User: My target is a Bet v I/Major latex protein domain-containing protein from Triticinae, possibly just one domain of it: MASQLVESHRAGAEVHKGNDICKKKTIELLEELDLPKGLFPMDDIEEVGHNCESGFVWMLQKKKNEHMFNKLNQTVSYDTEVTAFVEKGKMKKVTGVKVEDLYSLVEVYVDESSANEVTIKTDNGLSDIHDAAVFAPGE

The starting binder is a 117-residue nanobody: QVQLQESGGGLVQAGGSLRLSCKASGITFSEFDTTWYRQAPGKERELVALITKGGLPMTVDSVKGRFTISRDNVQNTVYLEMNNLKPEDTAVYYCNALNYKAGLDYWGQGTQVTVSS

This is the structural model for those sequences.
């Protein structure tokens, strides 16, 4: 099920399986990176991995998931495989995430000088800045 | 039947401001993603700003911090607020309304913005 890209980063990675631990580890990673904890509100995560050497992360689920971010009035979809390269305050080369099932999310970051603001960027060159609270857990 | 009418263009000095409007008839903007495009002489049409049907505004990097897209659902109008205008912003600006799932794609005729030094 996992793509060749995921398999190529699996060696040496921290890998967790099972929904409860995967949710916990995803939140811990987001917190470590200073990113909003509610960015990945997926309900049934089979596996999460993080290769610290490459910065590569992945999340696997059986079915596509959709979540309504009420403060944005937008639905964001998460595919069966979601991947990104991470660094402090940033996720880049994001795959598997779309706004309104149309605009592919490719980058999310927080500016060090404005930790309450999150920038999202789509693959068509559009971006916007939001209060981080719009991506808070439970939103 | 469906008509998008841009207005608010004109001649402005560098550093100045303009507010473009796109008023719709025959459709309701809250059911469409609305995009401002611009086309300078001899260049390809380029995306400038988009507001989703749900109200999420986005801009391209070249105008970020200077241009703001917004929507007034009561007036059925989408706006482009343009500040700190530069000569390179000179173009015809077009309003586009897209409902992807319904296969509906409407364009206005454009409004000229000319920024002089």
């Amino acid at each position: 099920m996992a793509s060749q890209l995921v398999e190529s980063h699996r060696a040496g990675a921290e890998v967790h399986k099972g929904n409860d631990i995967c949710k916990k580890k995803t939140i811990e990673l987001l917190e470590e990176l200073d990113l909003p904890k509610g960015l990945f509100p997926m309900d049934d995560i089979e596996e999460v991995g993080h290769n610290c050497e490459s910065g590569f992360v992945w999340m696997l689920q059986k079915k596509k998931n959709e979540h309504m971010f009420n403060k944005l009035n937008q639905t964001v979809s998460y595919d069966t495989e979601v991947t990104a390269f991470v660094e402090k305050g940033k996720m880049k080369k994001v795959t598997g995430v779309k706004v309104e099932d149309l605009y592919s999310l490719v980058e999310v970051y927080v500016d060090e000088s404005s930790a309450n603001e999150v920038t999202i960027k789509t693959d068509n060159g559009l971006s916007d800045i939001h209060d981080a609270a719009v991506f808070a857990p439970g939103e | 039947q469906v008509q998008l009418q841009e207005s608010g263009g004109g001649l402005v000095q560098a550093g100045g401001s303009l507010r473009l409007s796109c008023k719709a008839s025959g459709i309701t903007f809250s059911e469409f993603d609305t995009t401002w495009y611009r086309q300078a002489p001899g260049k390809e049409r380029e995306l400038v700003a988009l507001i989703t049907k749900g109200g999420l505004p986005m801009t391209v990097d070249s105008v970020k911090g200077r241009f703001t897209i917004s929507r007034d659902n009561v007036q059925n109008t989408v706006y482009l607020e343009m500040n700190n205008l530069k000569p390179e912003d000179t173009a015809v600006y077009y309003c586009n309304a897209l409902n992807y799932k319904a296969g509906l794609d409407y364009w206005g005729q454009g409004t000229q913005v000319t920024v002089s030094s």

How does it sit on the target?

Reply: Every structure and binding outcome here is a prediction from modeled complexes, with nothing measured. Numbering is sequential along each chain, not an antibody scheme.

The nanobody lies mostly against target strands. In CDR2, Leu50 rests on target Tyr103 and Leu126, Leu56 on target Gln74 and His130, and Met58 on target Leu126 and Ser127. Binder Thr52 hydrogen-bonds to target Gln74, the Gly54 backbone bonds to target Asn73, and Thr59 pairs backbone to backbone with target Ser127.

Asp33 in CDR1 touches and hydrogen-bonds to target Tyr103, while Tyr100 in CDR3 meets target Leu102. From the framework, Leu47 touches target Leu126, Asp61 forms a salt bridge with target Lys121, and Lys64 hydrogen-bonds to target Ser127.

User: Does D33G+T52V+G54D weaken or strengthen binding?

Reply: It weakens predicted binding greatly, leaving no reliable pose. The binder loses the side chains that hydrogen-bond to target Tyr103 and Gln74, and gains a negative charge near target Glu100. Any of these could be responsible. The start remains the running best.

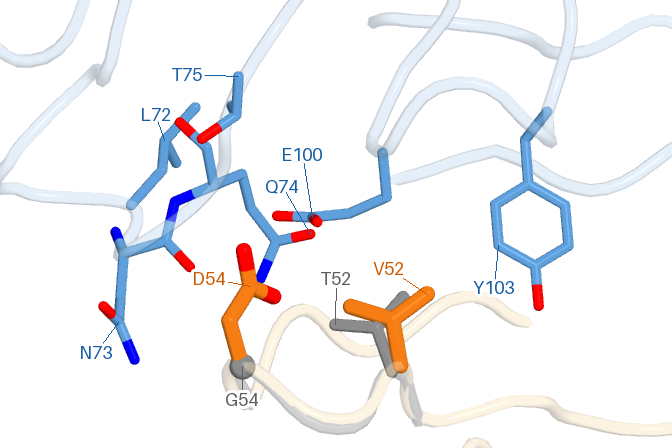
T52V and G54D are laid onto the earlier pose, with old side chains gray, new ones orange, and target residues including Asn73, Gln74 and Glu100 blue. Throughout, dashed lines are the polar contacts of just the one model drawn; a bond that most other predictions lack is treated as absent in the text.

User: Weaker or stronger: the binder with G54N?

Reply: Stronger, as predicted by the model, so G54N is carried forward. Glycine offers only its backbone bond to target Asn73. Asparagine keeps that, packs against the same residue and hydrogen-bonds to target Glu100, a natural partner for a neutral amide. Elsewhere, binder Leu56 trades target His130 for Leu72, and binder Lys64 reaches target Ile129.

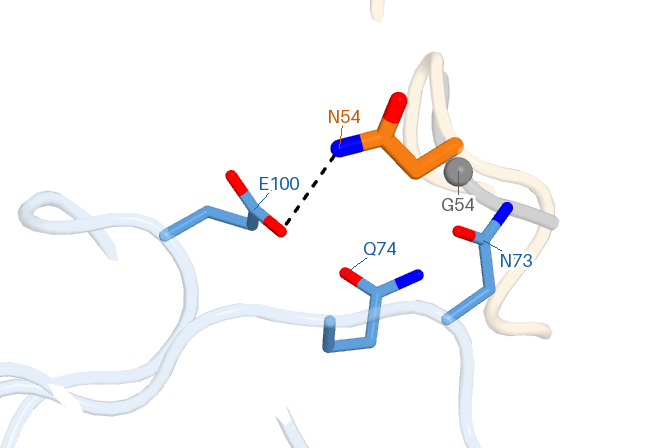
G54N is shown with target Asn73, Gln74 and Glu100.

User: Is D33N+G55N+Y100F worth synthesizing if my goal is tighter binding?

Reply: No, it is predicted to bind far worse and cannot be placed with confidence. The binder loses a charge beside target Tyr103, a flexible glycine that grazes target Gln74, and the hydroxyl of the ring on target Leu102. This trial cannot separate those effects.

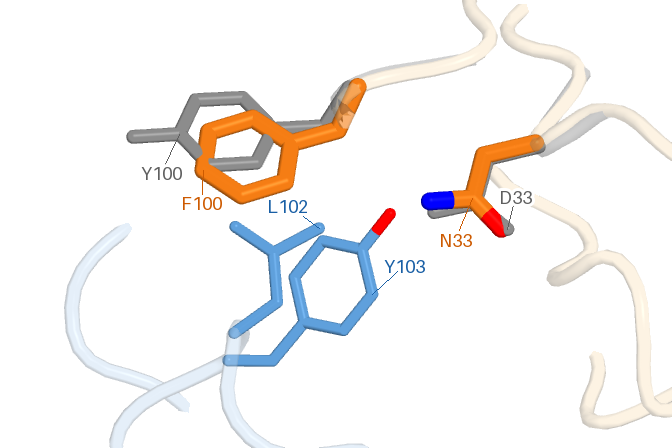
D33N and Y100F are overlaid on the earlier pose by target Leu102 and Tyr103.

User: Does L50F hurt binding?

Reply: Yes, it hurts predicted binding badly, and no dependable pose emerges. Binder Leu50 fits against target Tyr103 and Leu126. Phenylalanine is also hydrophobic, so the likely problem is a ring too large and rigid for the space.

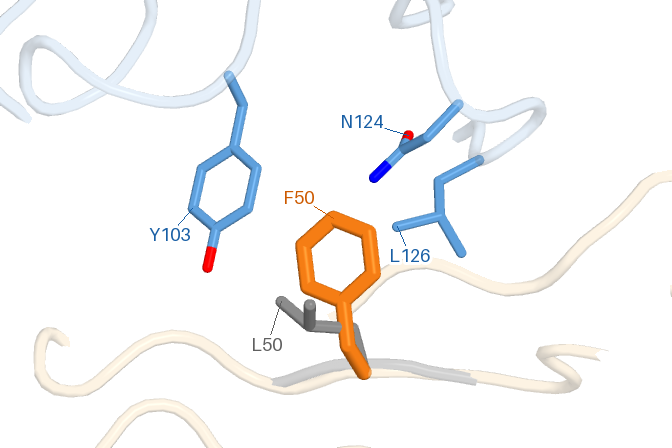
L50F is laid onto the earlier pose near target Tyr103, Asn124 and Leu126.

User: Evaluate T59S against the running best.

Reply: It is predicted to match it, and is not kept. Serine preserves threonine's backbone pairing with target Ser127, which probably explains why the methyl group is dispensable. Binder Lys64 loses touch with target Ile129 at no evident cost.

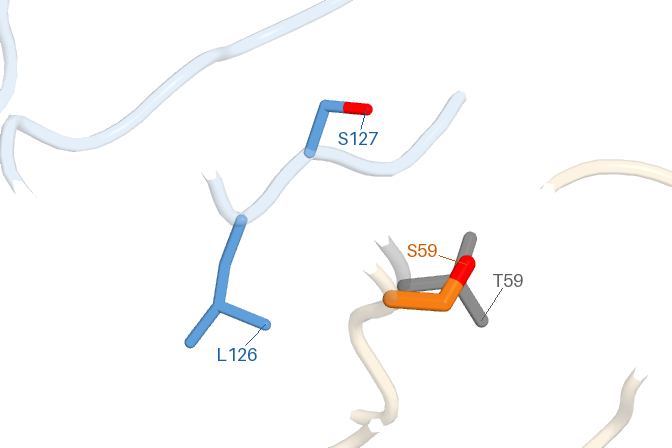
T59S is shown with target Leu126 and Ser127.

User: Does L56M weaken or strengthen binding?

Reply: Neither; predicted binding is steady, so leucine stays. Methionine retains the contacts with target Leu72 and Gln74 and extends to Ile120 and His130, while binder Thr52 loses its packing against target Tyr103. A flexible hydrophobic chain seems to fit, but its longer reach brings no net benefit.

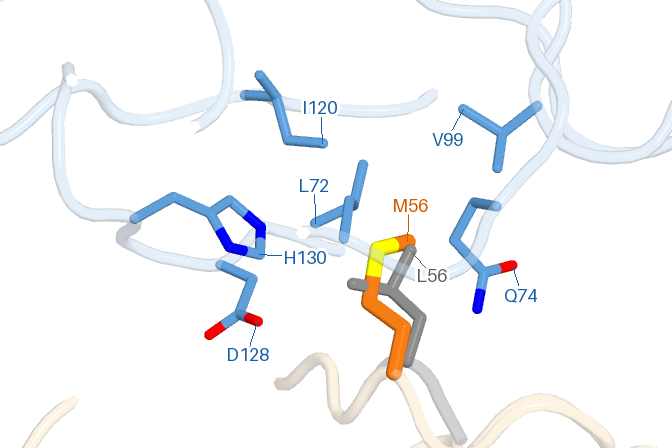
L56M is shown among target Leu72, Gln74, Ile120 and His130.

User: Weaker or stronger: the binder with F29L+N54G+P57G?

Reply: Neither, in the prediction, and the running best stands. Returning to Gly54 keeps the backbone bond to target Asn73 but gives up the packing there and the bond to target Glu100. Binder Leu56 also leaves target Leu72. Before and after, binder position 29 has no lasting contact and position 57 only brushes target Asp128. Since Asn54 helps on its own, another swap may be offsetting its loss.

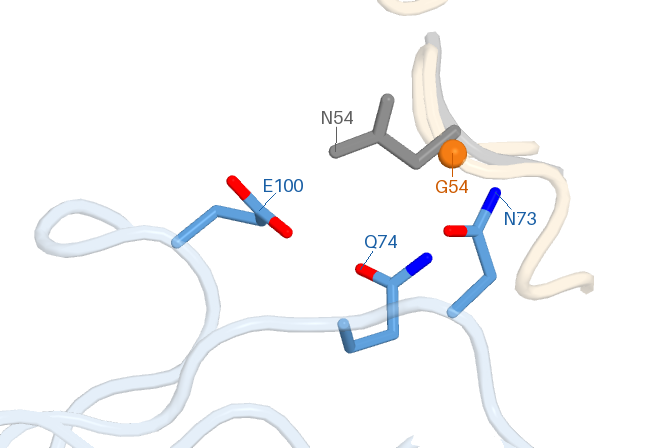
N54G is shown with target Asn73, Gln74 and Glu100.

User: Is T52I+M58L+T59H worth making for tighter binding?

Reply: No, its expected binding is far worse, with no trustworthy pose. Isoleucine cannot reproduce binder Thr52's hydrogen bond to target Gln74, leucine puts a branched chain where methionine lies along target Leu126 and Ser127, and histidine adds bulk at the backbone pairing. No single swap can be blamed from this trial.

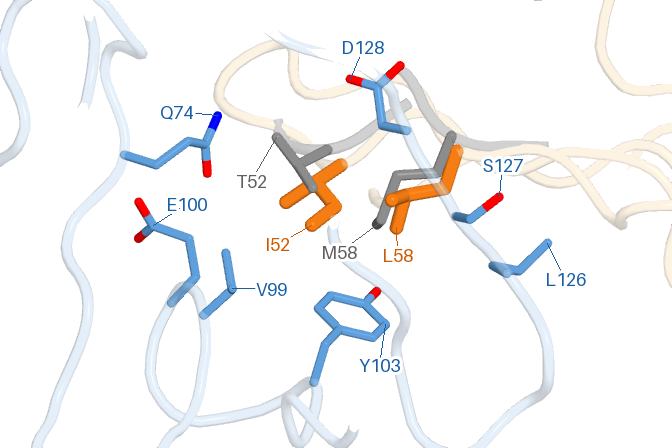
M58L and T52I are shown with target Gln74, Tyr103, Leu126 and Ser127.

User: Does N54V hurt binding?

Reply: Yes, predicted binding falls sharply and the pose becomes uncertain. Valine cannot hydrogen-bond to target Glu100, but neither can glycine, which is tolerated. Valine's branching close to the backbone may therefore disfavor a loop shape that glycine and asparagine adopt easily.

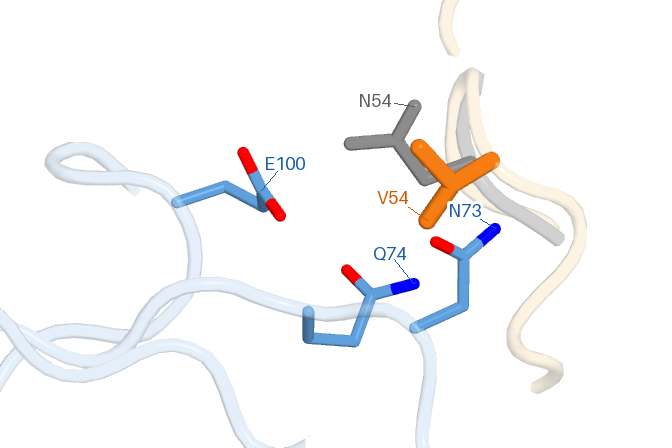
N54V is overlaid on the earlier pose by target Asn73, Gln74 and Glu100.

User: How does D33P+L50F+T52V compare with the running best?

Reply: It is predicted to fall far short, without a convincing pose. L50F is damaging alone and could be enough. The other swaps remove the groups that hydrogen-bond to target Tyr103 and Gln74, but their share is unknown.

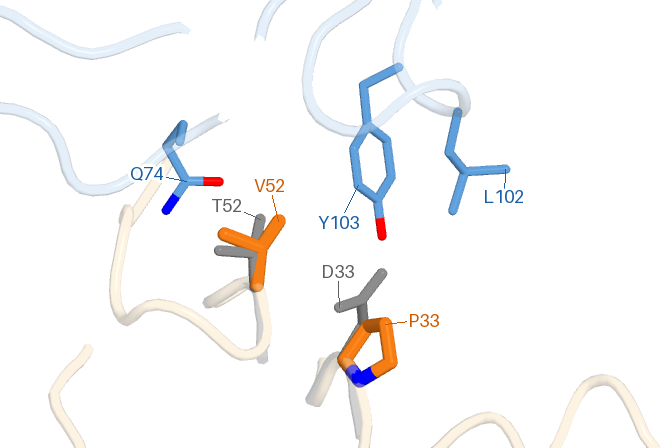
T52V and D33P are laid onto the earlier pose near target Gln74, Leu102 and Tyr103.

User: Does P57G alone weaken or strengthen binding?

Reply: It strengthens predicted binding and joins G54N in the running best. Like proline, glycine only skims target Asp128. The gains appear elsewhere: binder Leu47 now meets target Asn124, and binder Met58 meets target Thr122. Removing proline's rigid ring may let these residues settle closer. It could also be what offsets the loss of Asn54 in F29L+N54G+P57G.

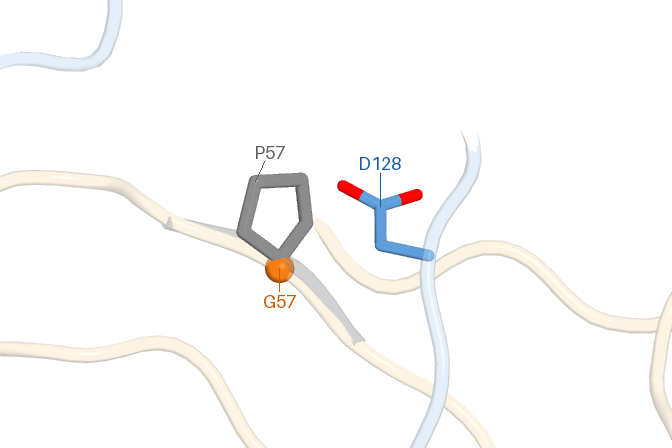
P57G is shown beside target Asp128.

User: Weaker or stronger: the binder with Y100P?

Reply: Neither, as modeled, so tyrosine stays. Proline leans on target Leu102 just as tyrosine does, suggesting that this contact does not require an aromatic ring.

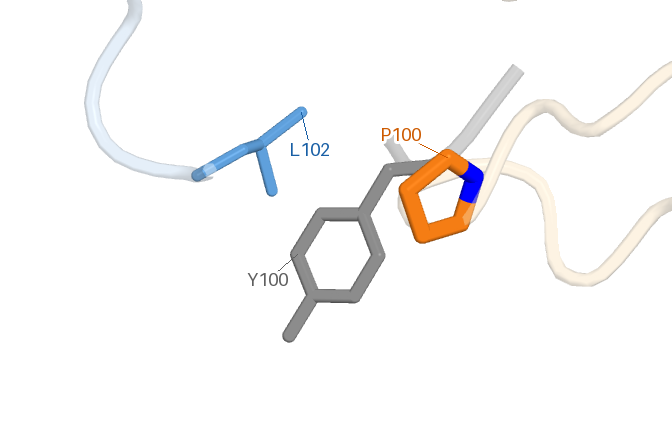
Y100P is shown beside target Leu102.

User: Is M58V worth synthesizing for tighter binding?

Reply: No, it is predicted to bind much worse, and its placement is unreliable. Binder Met58 spans target Thr122, Leu126 and Ser127. Short, branched valine probably cannot cover that stretch.

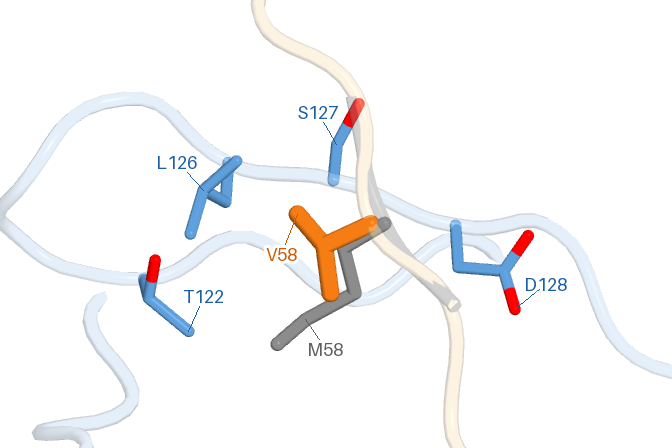
M58V is overlaid on the earlier pose by target Thr122, Leu126 and Ser127.

User: Does T59H alone hurt binding?

Reply: No, predicted binding is essentially unchanged, and threonine is retained. The backbone bond to target Ser127 survives, as it does with serine. That points to T52I, M58L or both as the likely trouble in T52I+M58L+T59H.

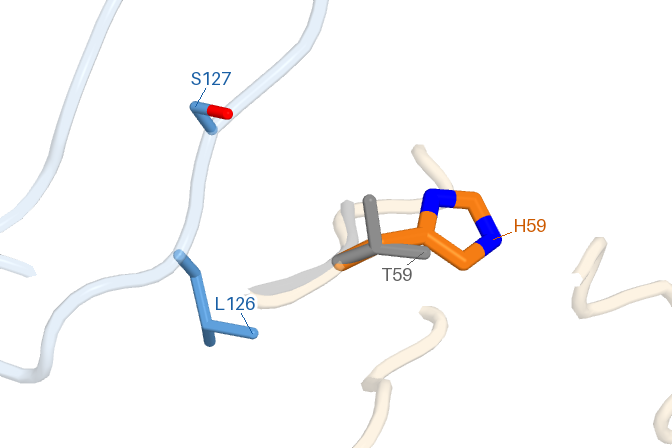
T59H is shown with target Leu126 and Ser127.

User: Evaluate L56I against the running best.

Reply: It is predicted to underperform by a wide margin, with no well-defined pose. Binder Leu56 nestles against target Leu72 and Gln74. Isoleucine is the same size, and the longer methionine is tolerated, so the likely fault is branching right next to the backbone.

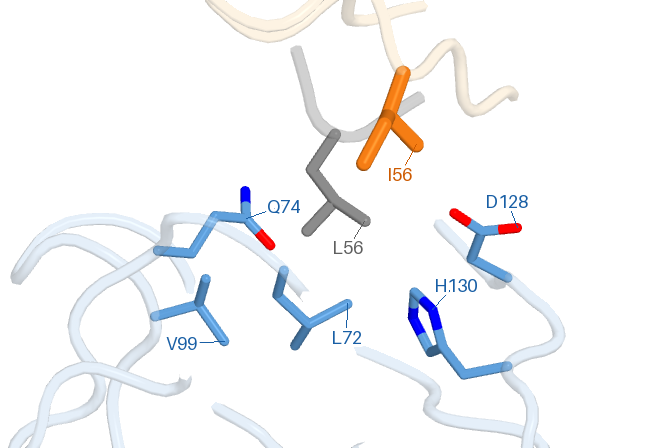
L56I is laid onto the earlier pose near target Leu72, Gln74 and His130.

User: Does F32Y+L98E+Y100H weaken or strengthen binding?

Reply: It strengthens predicted binding and becomes the running best. Binder His100 keeps tyrosine's contact with target Leu102 and adds a hydrogen bond to target Tyr103, which suits a compact ring with polar nitrogens. Binder positions 32 and 98 make no consistent target contact before or after. The new bond is a plausible cause, but indirect effects of the other swaps cannot be excluded.

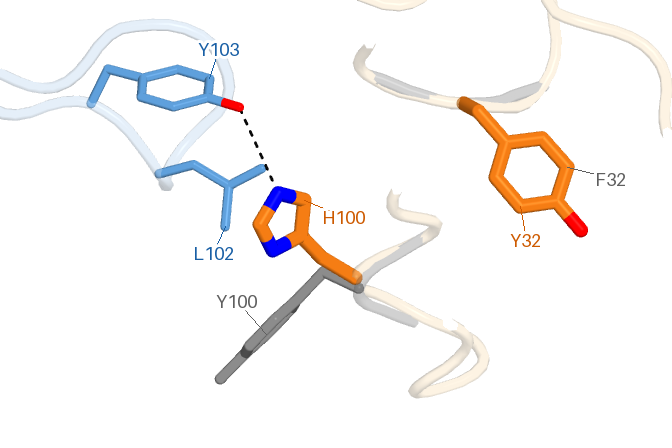
Y100H and F32Y are shown with target Leu102 and Tyr103.

User: Where does that leave the design?

Reply: The overall best carries F32Y+G54N+P57G+L98E+Y100H. It is predicted to bind far better than the start, with moderate confidence in the modeled interface.

Its sequence is: QVQLQESGGGLVQAGGSLRLSCKASGITFSEYDTTWYRQAPGKERELVALITKNGLGMTVDSVKGRFTISRDNVQNTVYLEMNNLKPEDTAVYYCNAENHKAGLDYWGQGTQVTVSS

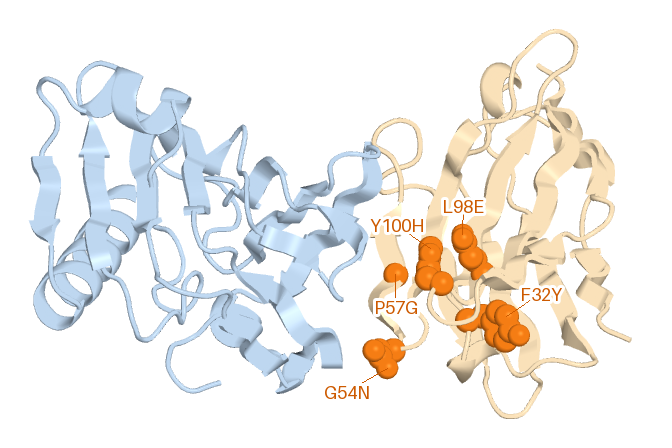
The whole final complex shows the target in pale blue, the binder in pale orange, and side chains that differ from the start as orange spheres.

User: What does this target want from a binder?

Reply: The predictions favor closely fitted hydrophobic side chains: binder Leu47, Leu50 and Met58 around target Leu126, and leucine or methionine at binder position 56 against target Gln74. They also favor Asn54 as a partner for target Asn73 and Glu100, and flexible glycine at binder position 57.

The best design retains polar links from binder Asp33 to target Tyr103, Thr52 to target Gln74, and Asp61 to target Lys121. Swaps at 33 and 52 appear only in combinations, all of them poor, and 61 is untested. Binder position 59 bonds through its backbone and accepts threonine, serine or histidine. Position 100 can meet target Leu102 with several ring shapes, and histidine, favored together with F32Y and L98E, also bonds to target Tyr103.

The predictions argue against phenylalanine at binder position 50 and against side chains that branch next to the backbone at 54, 56 and 58. On this surface, being hydrophobic appears not to be enough unless the shape also fits.